Our target was a DUF2199 domain-containing protein from Alphaproteobacteria: MADTFYCAICGQEHEGLSRDRGFTLPDEVWALPEAERDGQARFNDDLCQWGERYFIRCILPVPLKGLDDYFGWGAWAEVEAEVFERYLELYDEDGRDEPPVPGKLANRLEPYPGVTLGTRVLIQFQDPGERPTLTLLETDKSRLAQDQRDGIDAARHHEILEICGADS

The starting binder was this nanobody, numbered sequentially along its chain: QVQLVESGGGLVQPGGSLRLSCAASGFTFSDYNMYWVRQAPGKGPEWLSHMSLLGLYIKYTDSVKGRFTISRDNAKNTLYLQMNSLKPDDTAVYYCVARYFLDPGNYYWGQGTQVTVSS

Structure prediction before any mutation:
């Protein structure tokens, strides 16, 4: 059971899971009927292969202004086979010294205008106990990129929660 | 179930060569990282070499680099280790080891094949 808090902006209570939003699978894989998904894709909580396409579960952090914390999108990135195998090579090793590698966001983040699916990202590998992190390109002018660079205040945080449906 | 059977071991003189084979069955071979590991008497296991699922990453430990070559034939479900310029220090039991990409905490081991390098 999650804790709730009262939001002065909308006058409603929200669940205590307000600092993250996760996706079970890449959107294109999730869109398959369940039987076809299980027959066409192979996956666990962190890894997905669908034909010749490869995906890694990552965190896309959006800083919370005024706090030492972030709103975390538990999102998938589509990667080339070489990146996928490199991640497997590092699975039990510290990946923080690896240079960032390219990928594409594999989930639609509902609060953001336009289509985030396919947006270019940089992937930073981490310690074995941590998922890789996603960063949008410095040249990306989208609202998502602005939020990630600048952080979000309480009003924007609340707006995100309302659009995502906040509770699970 | 996962079965790994090594062969090609034996007695060889220093400077000689051997080719080890590992026949795999009971799983989709192309979904596994494949490893060669050896264990000399009274010592811990030494992870010598491995090859990733698609073969995009191939690694060797320093003690065998330049002398040993790992390869795999996914059509034959077979892993190989070509061992050249063998030294008495290479005497050990050699194991084929497999790791499924979706369960990277689990390793499956063969029964091993003895390699003895002696005059």

Every structure and outcome here was computed, and none was measured.

The first variant changed binder Leu54 to Val and Tyr57 to Lys in CDR2, and Leu102 to Tyr in CDR3. Leu54 had touched target Tyr54 and Glu85, Tyr57 the target's acidic helix at Glu82, Glu85, Arg86 and Glu89, and Leu102 target Arg42, Phe43, Asn44 and Leu47. Owing to these mutations, the predicted complex weakened greatly. No reliable pose emerged, leaving the cause open.

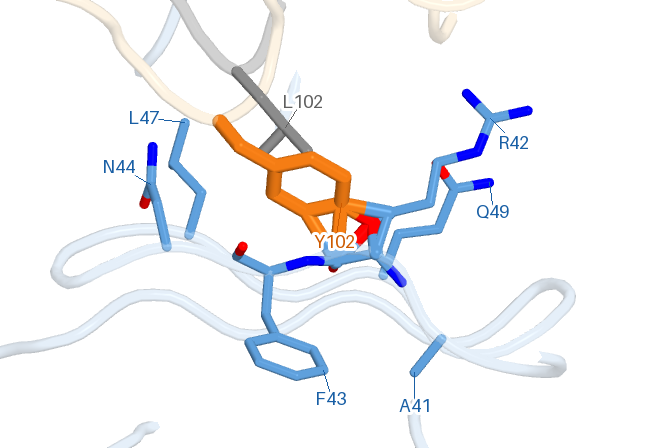
Leu102 to Tyr is shown with the old side chain gray, the new one orange, and target residues including Arg42, Phe43 and Leu47 blue. These views use one predicted model apiece and draw its polar contacts as dashes; some don't hold up in repeat predictions, and the text doesn't count them.

Again from the start, binder Asp31 went to Gln in CDR1, with His50 to Tyr and Gly55 to Asn in CDR2. Asp31 had formed a salt bridge with target Arg42, His50 had hydrogen-bonded to target Glu89, and Gly55 had grazed target Glu85. On this prediction, the mutations would make binding much weaker. Tyr50 still touched Glu89, but the salt bridge and hydrogen bond vanished, perhaps outweighing a new bridge from binder Arg99 to target Asp92.

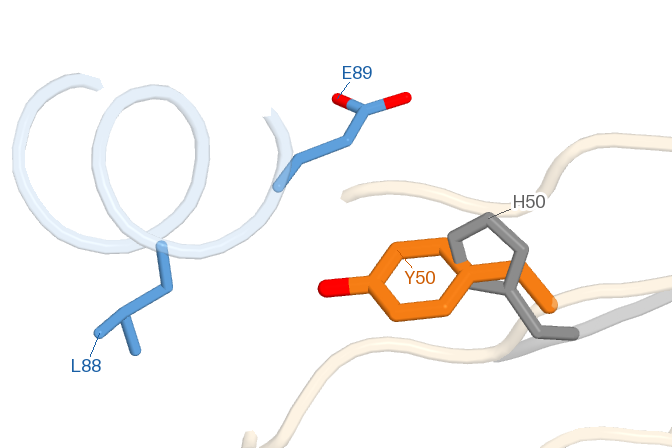
His50 to Tyr is shown beside target Leu88 and Glu89.

Next came binder His50 to Asp, Ser52 to Pro and, in CDR3, Phe101 to Ile. His50 and Ser52 had hydrogen-bonded to target Glu89 and Glu85 respectively, while Phe101 lay against target Gln49, Phe84 and Leu88. Under these mutations, predicted binding was far worse. The binder could not be placed with confidence; an acid facing Glu89 may have contributed.

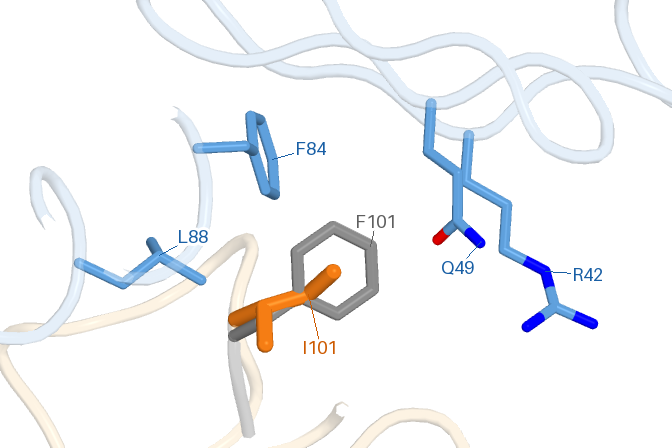
Phe101 to Ile appears with target Gln49, Phe84 and Leu88.

Within CDR2, a variant changed Leu53 to Phe, Leu54 to Ser and Leu56 to Asn. Each leucine had bonded to target Glu85 through its backbone, and the latter two also rested on that glutamate. Relative to the running best, the mutations made the modelled interaction far weaker. The pose was uncertain, though small polar side chains might have sheltered those bonds less well.

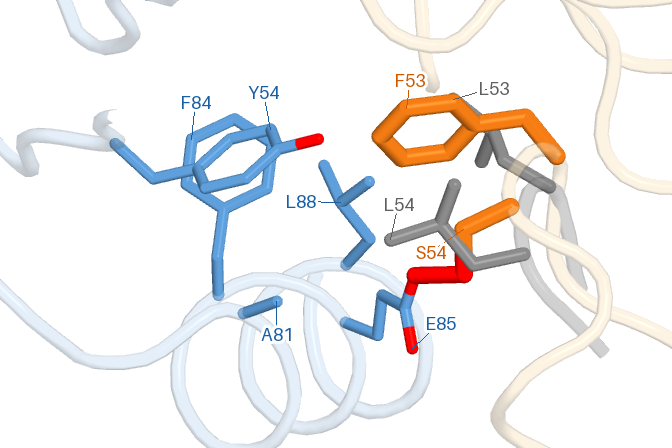
Leu53 to Phe and Leu54 to Ser appear with target Tyr54, Phe84 and Glu85.

Then we had binder Gly55 to Phe, Phe101 to Arg and Pro104 to Phe. On the target, Gly55 had brushed Glu85, Phe101 had met Gln49, Phe84 and Leu88, and Pro104 had touched Tyr91. This variant was predicted to be a weaker binder than the running best. It sat differently, with Phe55 on target Arg86 and Glu89, Arg101 paired with target Glu85, and Phe104 around target Arg42. Those contacts apparently did not make up for the original arrangement.

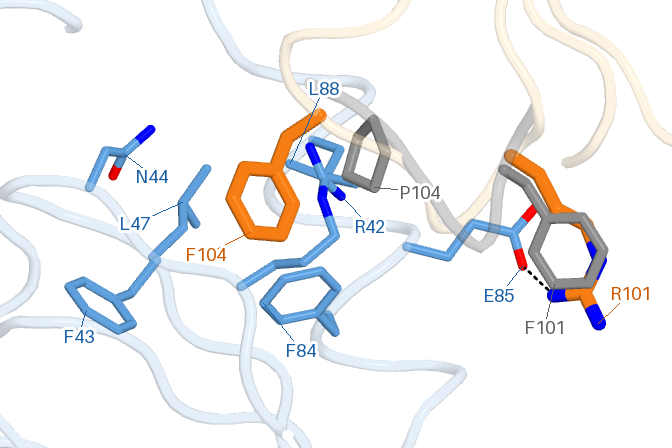
Pro104 to Phe and Phe101 to Arg appear with target Arg42, Phe84 and Glu85, the old binder laid onto the new pose.

Another variant took binder Leu53 to Phe, Leu56 to Gly and Phe101 to Leu. Leu53 had offered only a backbone bond to target Glu85, Leu56 had covered target Ala81, Glu82 and Glu85, and Phe101 target Gln49, Phe84 and Leu88. For this binder, the mutations helped predicted binding, and all three were carried forward. Phe53 now nestled against target Tyr54, Phe84, Glu85 and Leu88. Gly56 kept only its backbone bond, and Leu101 gave up Leu88, which binder Pro104 now reached. Filling that largely hydrophobic patch with a ring plausibly helped, although no mutation was tested alone.

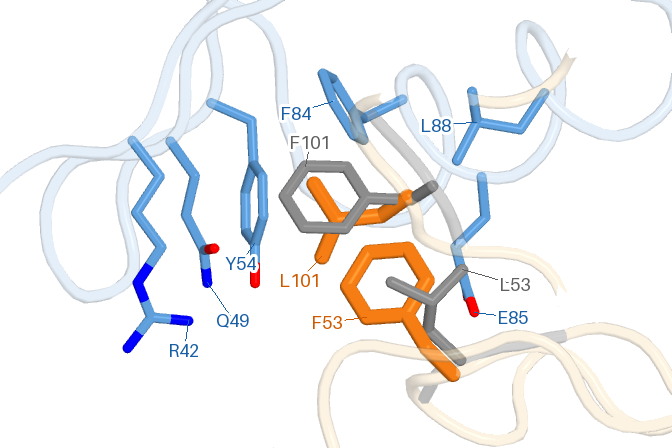
Phe101 to Leu and Leu53 to Phe appear with target Gln49, Tyr54, Phe84 and Leu88.

On that background, binder Leu54 went to Lys and Gly56 to Tyr. Both had made backbone bonds to target Glu85, and Leu54 had also touched target Tyr54 and Ala81. Owing to this pair, the modelled complex strengthened, making it the running best. Lys54 formed a salt bridge with target Glu52, and Tyr56 covered target Ala81, Glu82 and Glu85. Binder Gly55 gained a backbone bond to Glu85, while binder Asp31 lost its bridge to target Arg42. The new charge pair, the restored helix cover, or both could explain the gain.

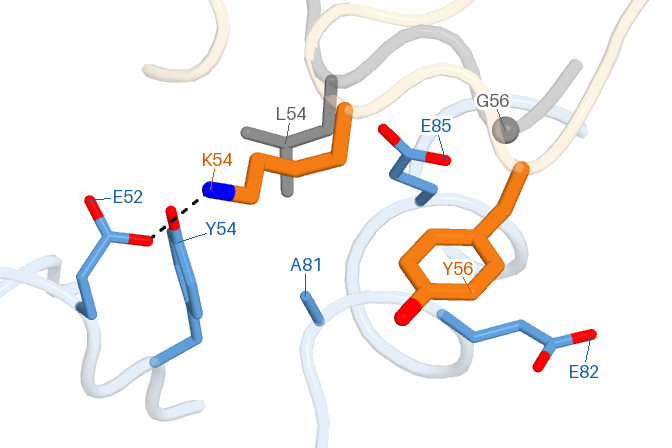
Leu54 to Lys and Gly56 to Tyr appear with target Glu52, Ala81, Glu82 and Glu85.

The same binder positions then changed again, Lys54 to Ser and Tyr56 to Asn, replacing the partner of target Glu52 and the ring on the helix. On this prediction, the pair would make binding far weaker. There was no dependable pose, but serine presumably could not replace lysine's reach or charge.

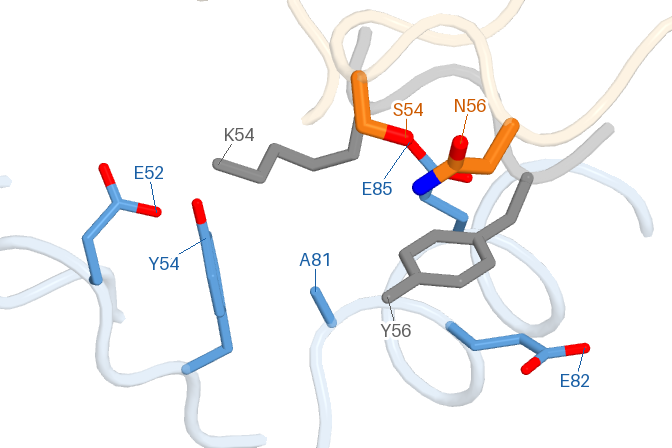
Lys54 to Ser and Tyr56 to Asn are laid onto the earlier pose, near target Glu52 and Glu85.

Next were binder Ser52 to Thr, Phe53 to Lys and Tyr57 to Lys. Ser52 had bonded to target Glu85, Phe53 had filled the patch around target Phe84, and Tyr57 had lain along the helix. Under these mutations, computed binding was much worse. No trustworthy pose resulted; exchanging two rings for charged chains probably sacrificed packing, however acidic the helix.

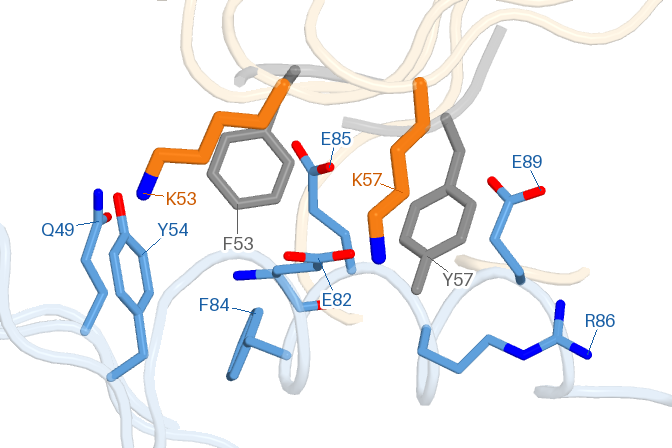
Phe53 to Lys and Tyr57 to Lys are laid onto the earlier pose, near target Phe84, Glu85 and Glu89.

Binder Asn33 to Ser, in CDR1, came with Lys54 to Ser and Tyr56 to Gly. Asn33 had only skimmed target Leu88 and Glu89, whereas Lys54 held target Glu52 and Tyr56 the helix. Relative to the running best, these mutations made the predicted interaction much weaker. The placement was unreliable. Glycine had been acceptable at 56 alongside Leu54, so shrinking both positions together may have been the trouble.

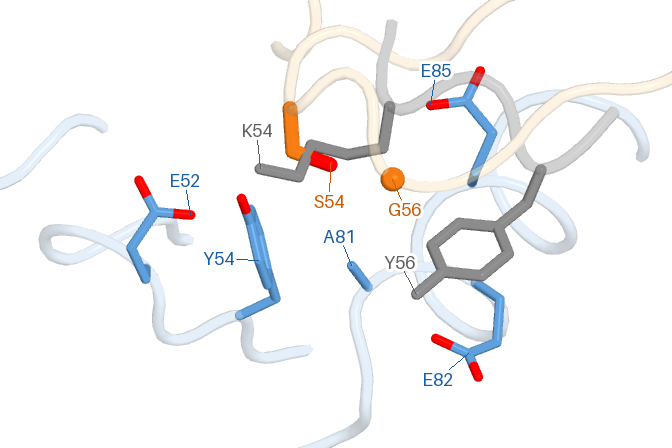
Lys54 to Ser and Tyr56 to Gly appear with target Glu52, Ala81 and Glu85.

Then binder Tyr56 went to Ser, Arg99 to Tyr and Leu101 to Lys. Tyr56 had covered the helix, Arg99 in CDR3 had bonded to the backbone of target Leu88, and Leu101 had touched target Gln49 and Phe84. This variant was a weaker predicted binder than the running best. Ser56 hydrogen-bonded to target Glu85, Tyr99 found no lasting partner, and Lys101 shifted to target Leu47 and Tyr91, with binder Tyr100 taking over its former contacts. Binder Phe53 lost its backbone bond and Lys54 its salt bridge, suggesting that CDR2 had loosened.

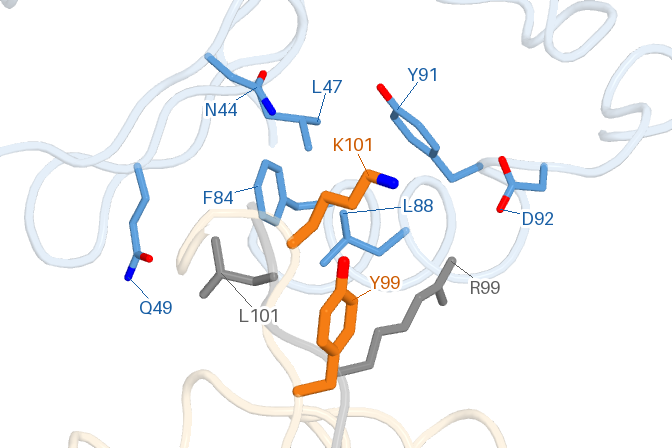
Leu101 to Lys and Arg99 to Tyr appear with target Leu47, Leu88 and Tyr91.

Another combination was binder Lys54 to Pro, Tyr56 to Gly and Leu101 to Val. The old residues had engaged target Glu52, the helix, and target Gln49 and Phe84, respectively. For this binder, the mutations severely hindered predicted binding. No pose was convincing, but proline lacks the amide hydrogen that position 54 likely donated to target Glu85.

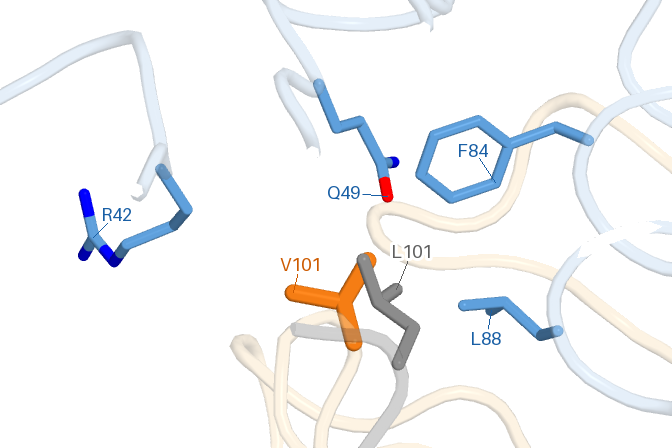
Leu101 to Val is shown with target Gln49, Phe84 and Leu88.

We then had binder His50 to Tyr, Leu101 to Ser and Leu102 to Trp. On the target, His50 had bonded to Glu89, Leu101 had met Gln49 and Phe84, and Leu102 had rested on Arg42, Phe43 and Leu47. Owing to these mutations, the computed complex weakened sharply. Tyr50 kept the hydrogen bond, while Ser101 merely grazed target Leu88. Trp102 spread onto target Cys48, Gln49 and Phe84 but lost the backbone bond to target Asn44. Its broader reach apparently could not offset the losses.

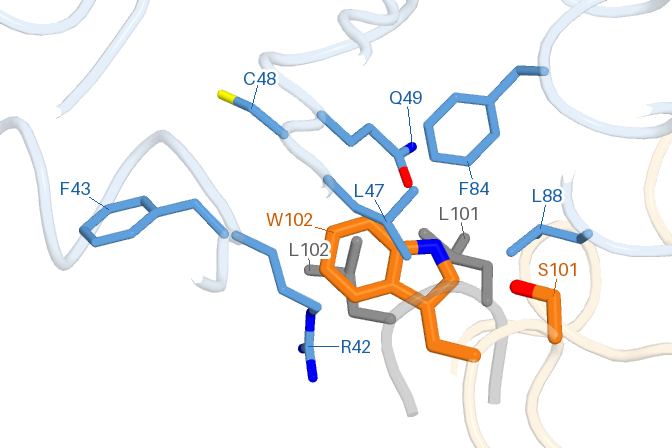
Leu102 to Trp and Leu101 to Ser appear with target Arg42, Leu47, Gln49 and Phe84.

Binder Tyr57 to Phe, Leu101 to Pro and Leu102 to Tyr followed. Tyr57 had lined the helix, and the leucines had covered the patches around target Phe84 and Arg42. On this prediction, the mutations would make binding far weaker. Phe57 kept its contacts and Tyr102 gained a hydrogen bond to target Gln49, but Pro101 touched only target Leu88, which binder Phe53 and Arg99 both released. Proline may have distorted CDR3.

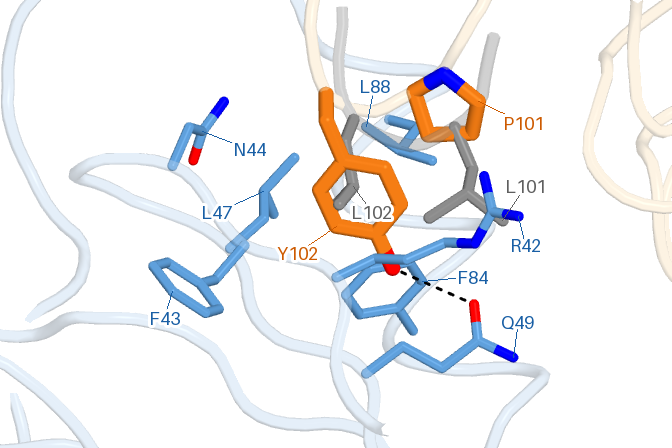
Leu102 to Tyr and Leu101 to Pro appear with target Arg42, Gln49, Phe84 and Leu88.

Next, binder Asn33 went to Ser and Leu101 to Tyr. Asn33 had scarcely reached the target, while Leu101 lay on target Gln49 and Phe84. Under this pair, predicted binding was essentially unaffected, and the running best stayed. Ser33 made no stable contact. Tyr101 kept both partners and added a hydrogen bond to Gln49, while binder Phe53 lost target Tyr54. These and other shifts may have cancelled out.

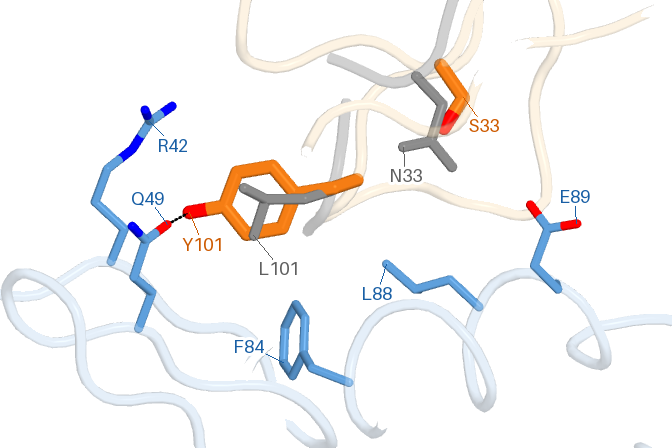
Leu101 to Tyr and Asn33 to Ser appear with target Gln49, Phe84, Leu88 and Glu89.

Binder Tyr57 to Arg and Leu102 to Glu replaced the ring along the helix and the leucine on target Arg42, Phe43 and Leu47. Relative to the running best, they made the modelled interaction far weaker. The pose was unresolved. Although opposite charges lay near both positions, each probably depended more on nonpolar packing.

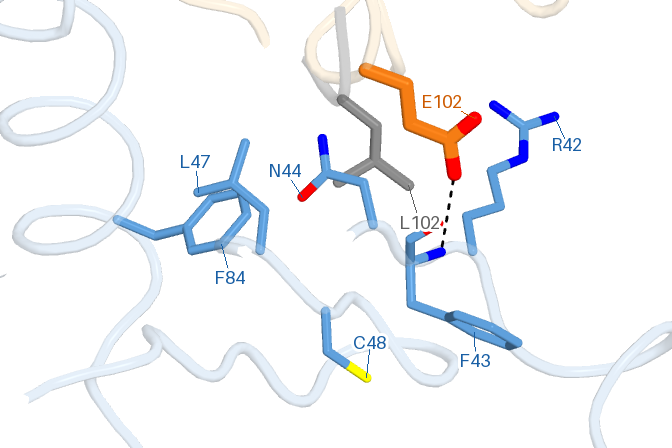
Leu102 to Glu is shown with target Arg42, Phe43 and Leu47.

Binder Lys54 to Pro and Tyr56 to Gly also came as a pair, at the residues touching target Glu52 and the helix. This variant was predicted to be a much weaker binder than the running best. It had no reliable pose even with Leu101 retained, so the CDR2 mutations sufficed, perhaps by disrupting the backbone bonds around target Glu85.

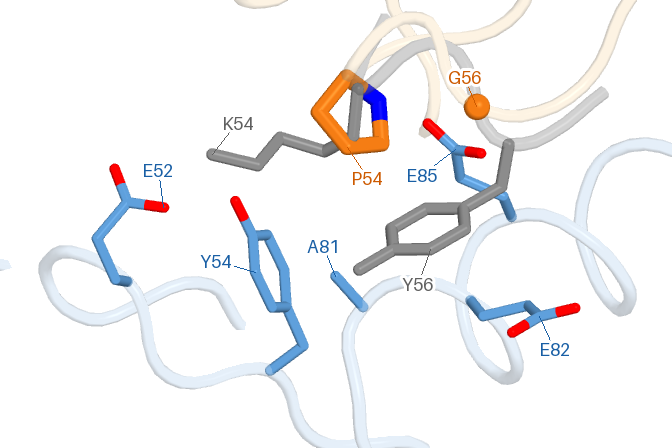
Lys54 to Pro and Tyr56 to Gly are laid onto the earlier pose, near target Glu52 and Glu85.

The overall best therefore carried Leu53 to Phe, Leu54 to Lys, Leu56 to Tyr and Phe101 to Leu. It had a confidently modelled interface and was predicted to bind far better than the start: QVQLVESGGGLVQPGGSLRLSCAASGFTFSDYNMYWVRQAPGKGPEWLSHMSFKGYYIKYTDSVKGRFTISRDNAKNTLYLQMNSLKPDDTAVYYCVARYLLDPGNYYWGQGTQVTVSS

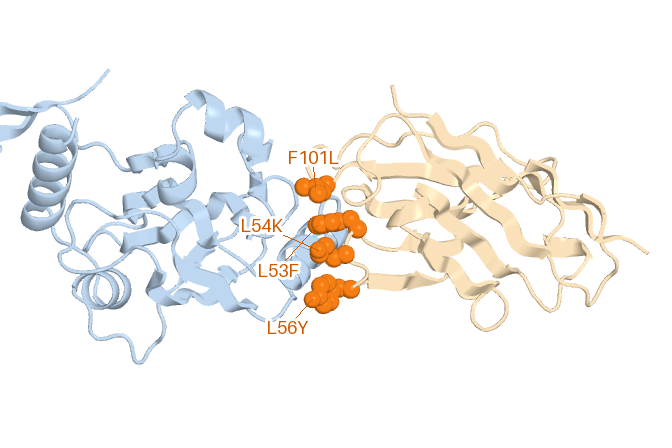
The whole complex shows the target pale blue, the binder pale orange, and side chains differing from the start as orange spheres.

So what did this target want? The predictions favored a CDR2 wrapped around target Glu85, holding it through binder Ser52 and the backbone of positions 53 to 56. They favored an aromatic ring at binder 53 for the patch around target Phe84, a long side chain at 54, with lysine reaching target Glu52, and rings at 56 and 57 along the helix, though 56 could tolerate glycine. In CDR3, leucine or an aromatic residue suited 101, and leucine suited 102. Binder His50, Arg99 and Pro104 stayed throughout, contacting target Glu89, Leu88 and Tyr91.

The predictions disfavored variants with valine, serine or proline at binder 54, charges at 53, 57, 101 or 102, small or beta-branched residues at 101, or bulky rings at 102. Because those mutations always came with others, each is a caution rather than a proven rule.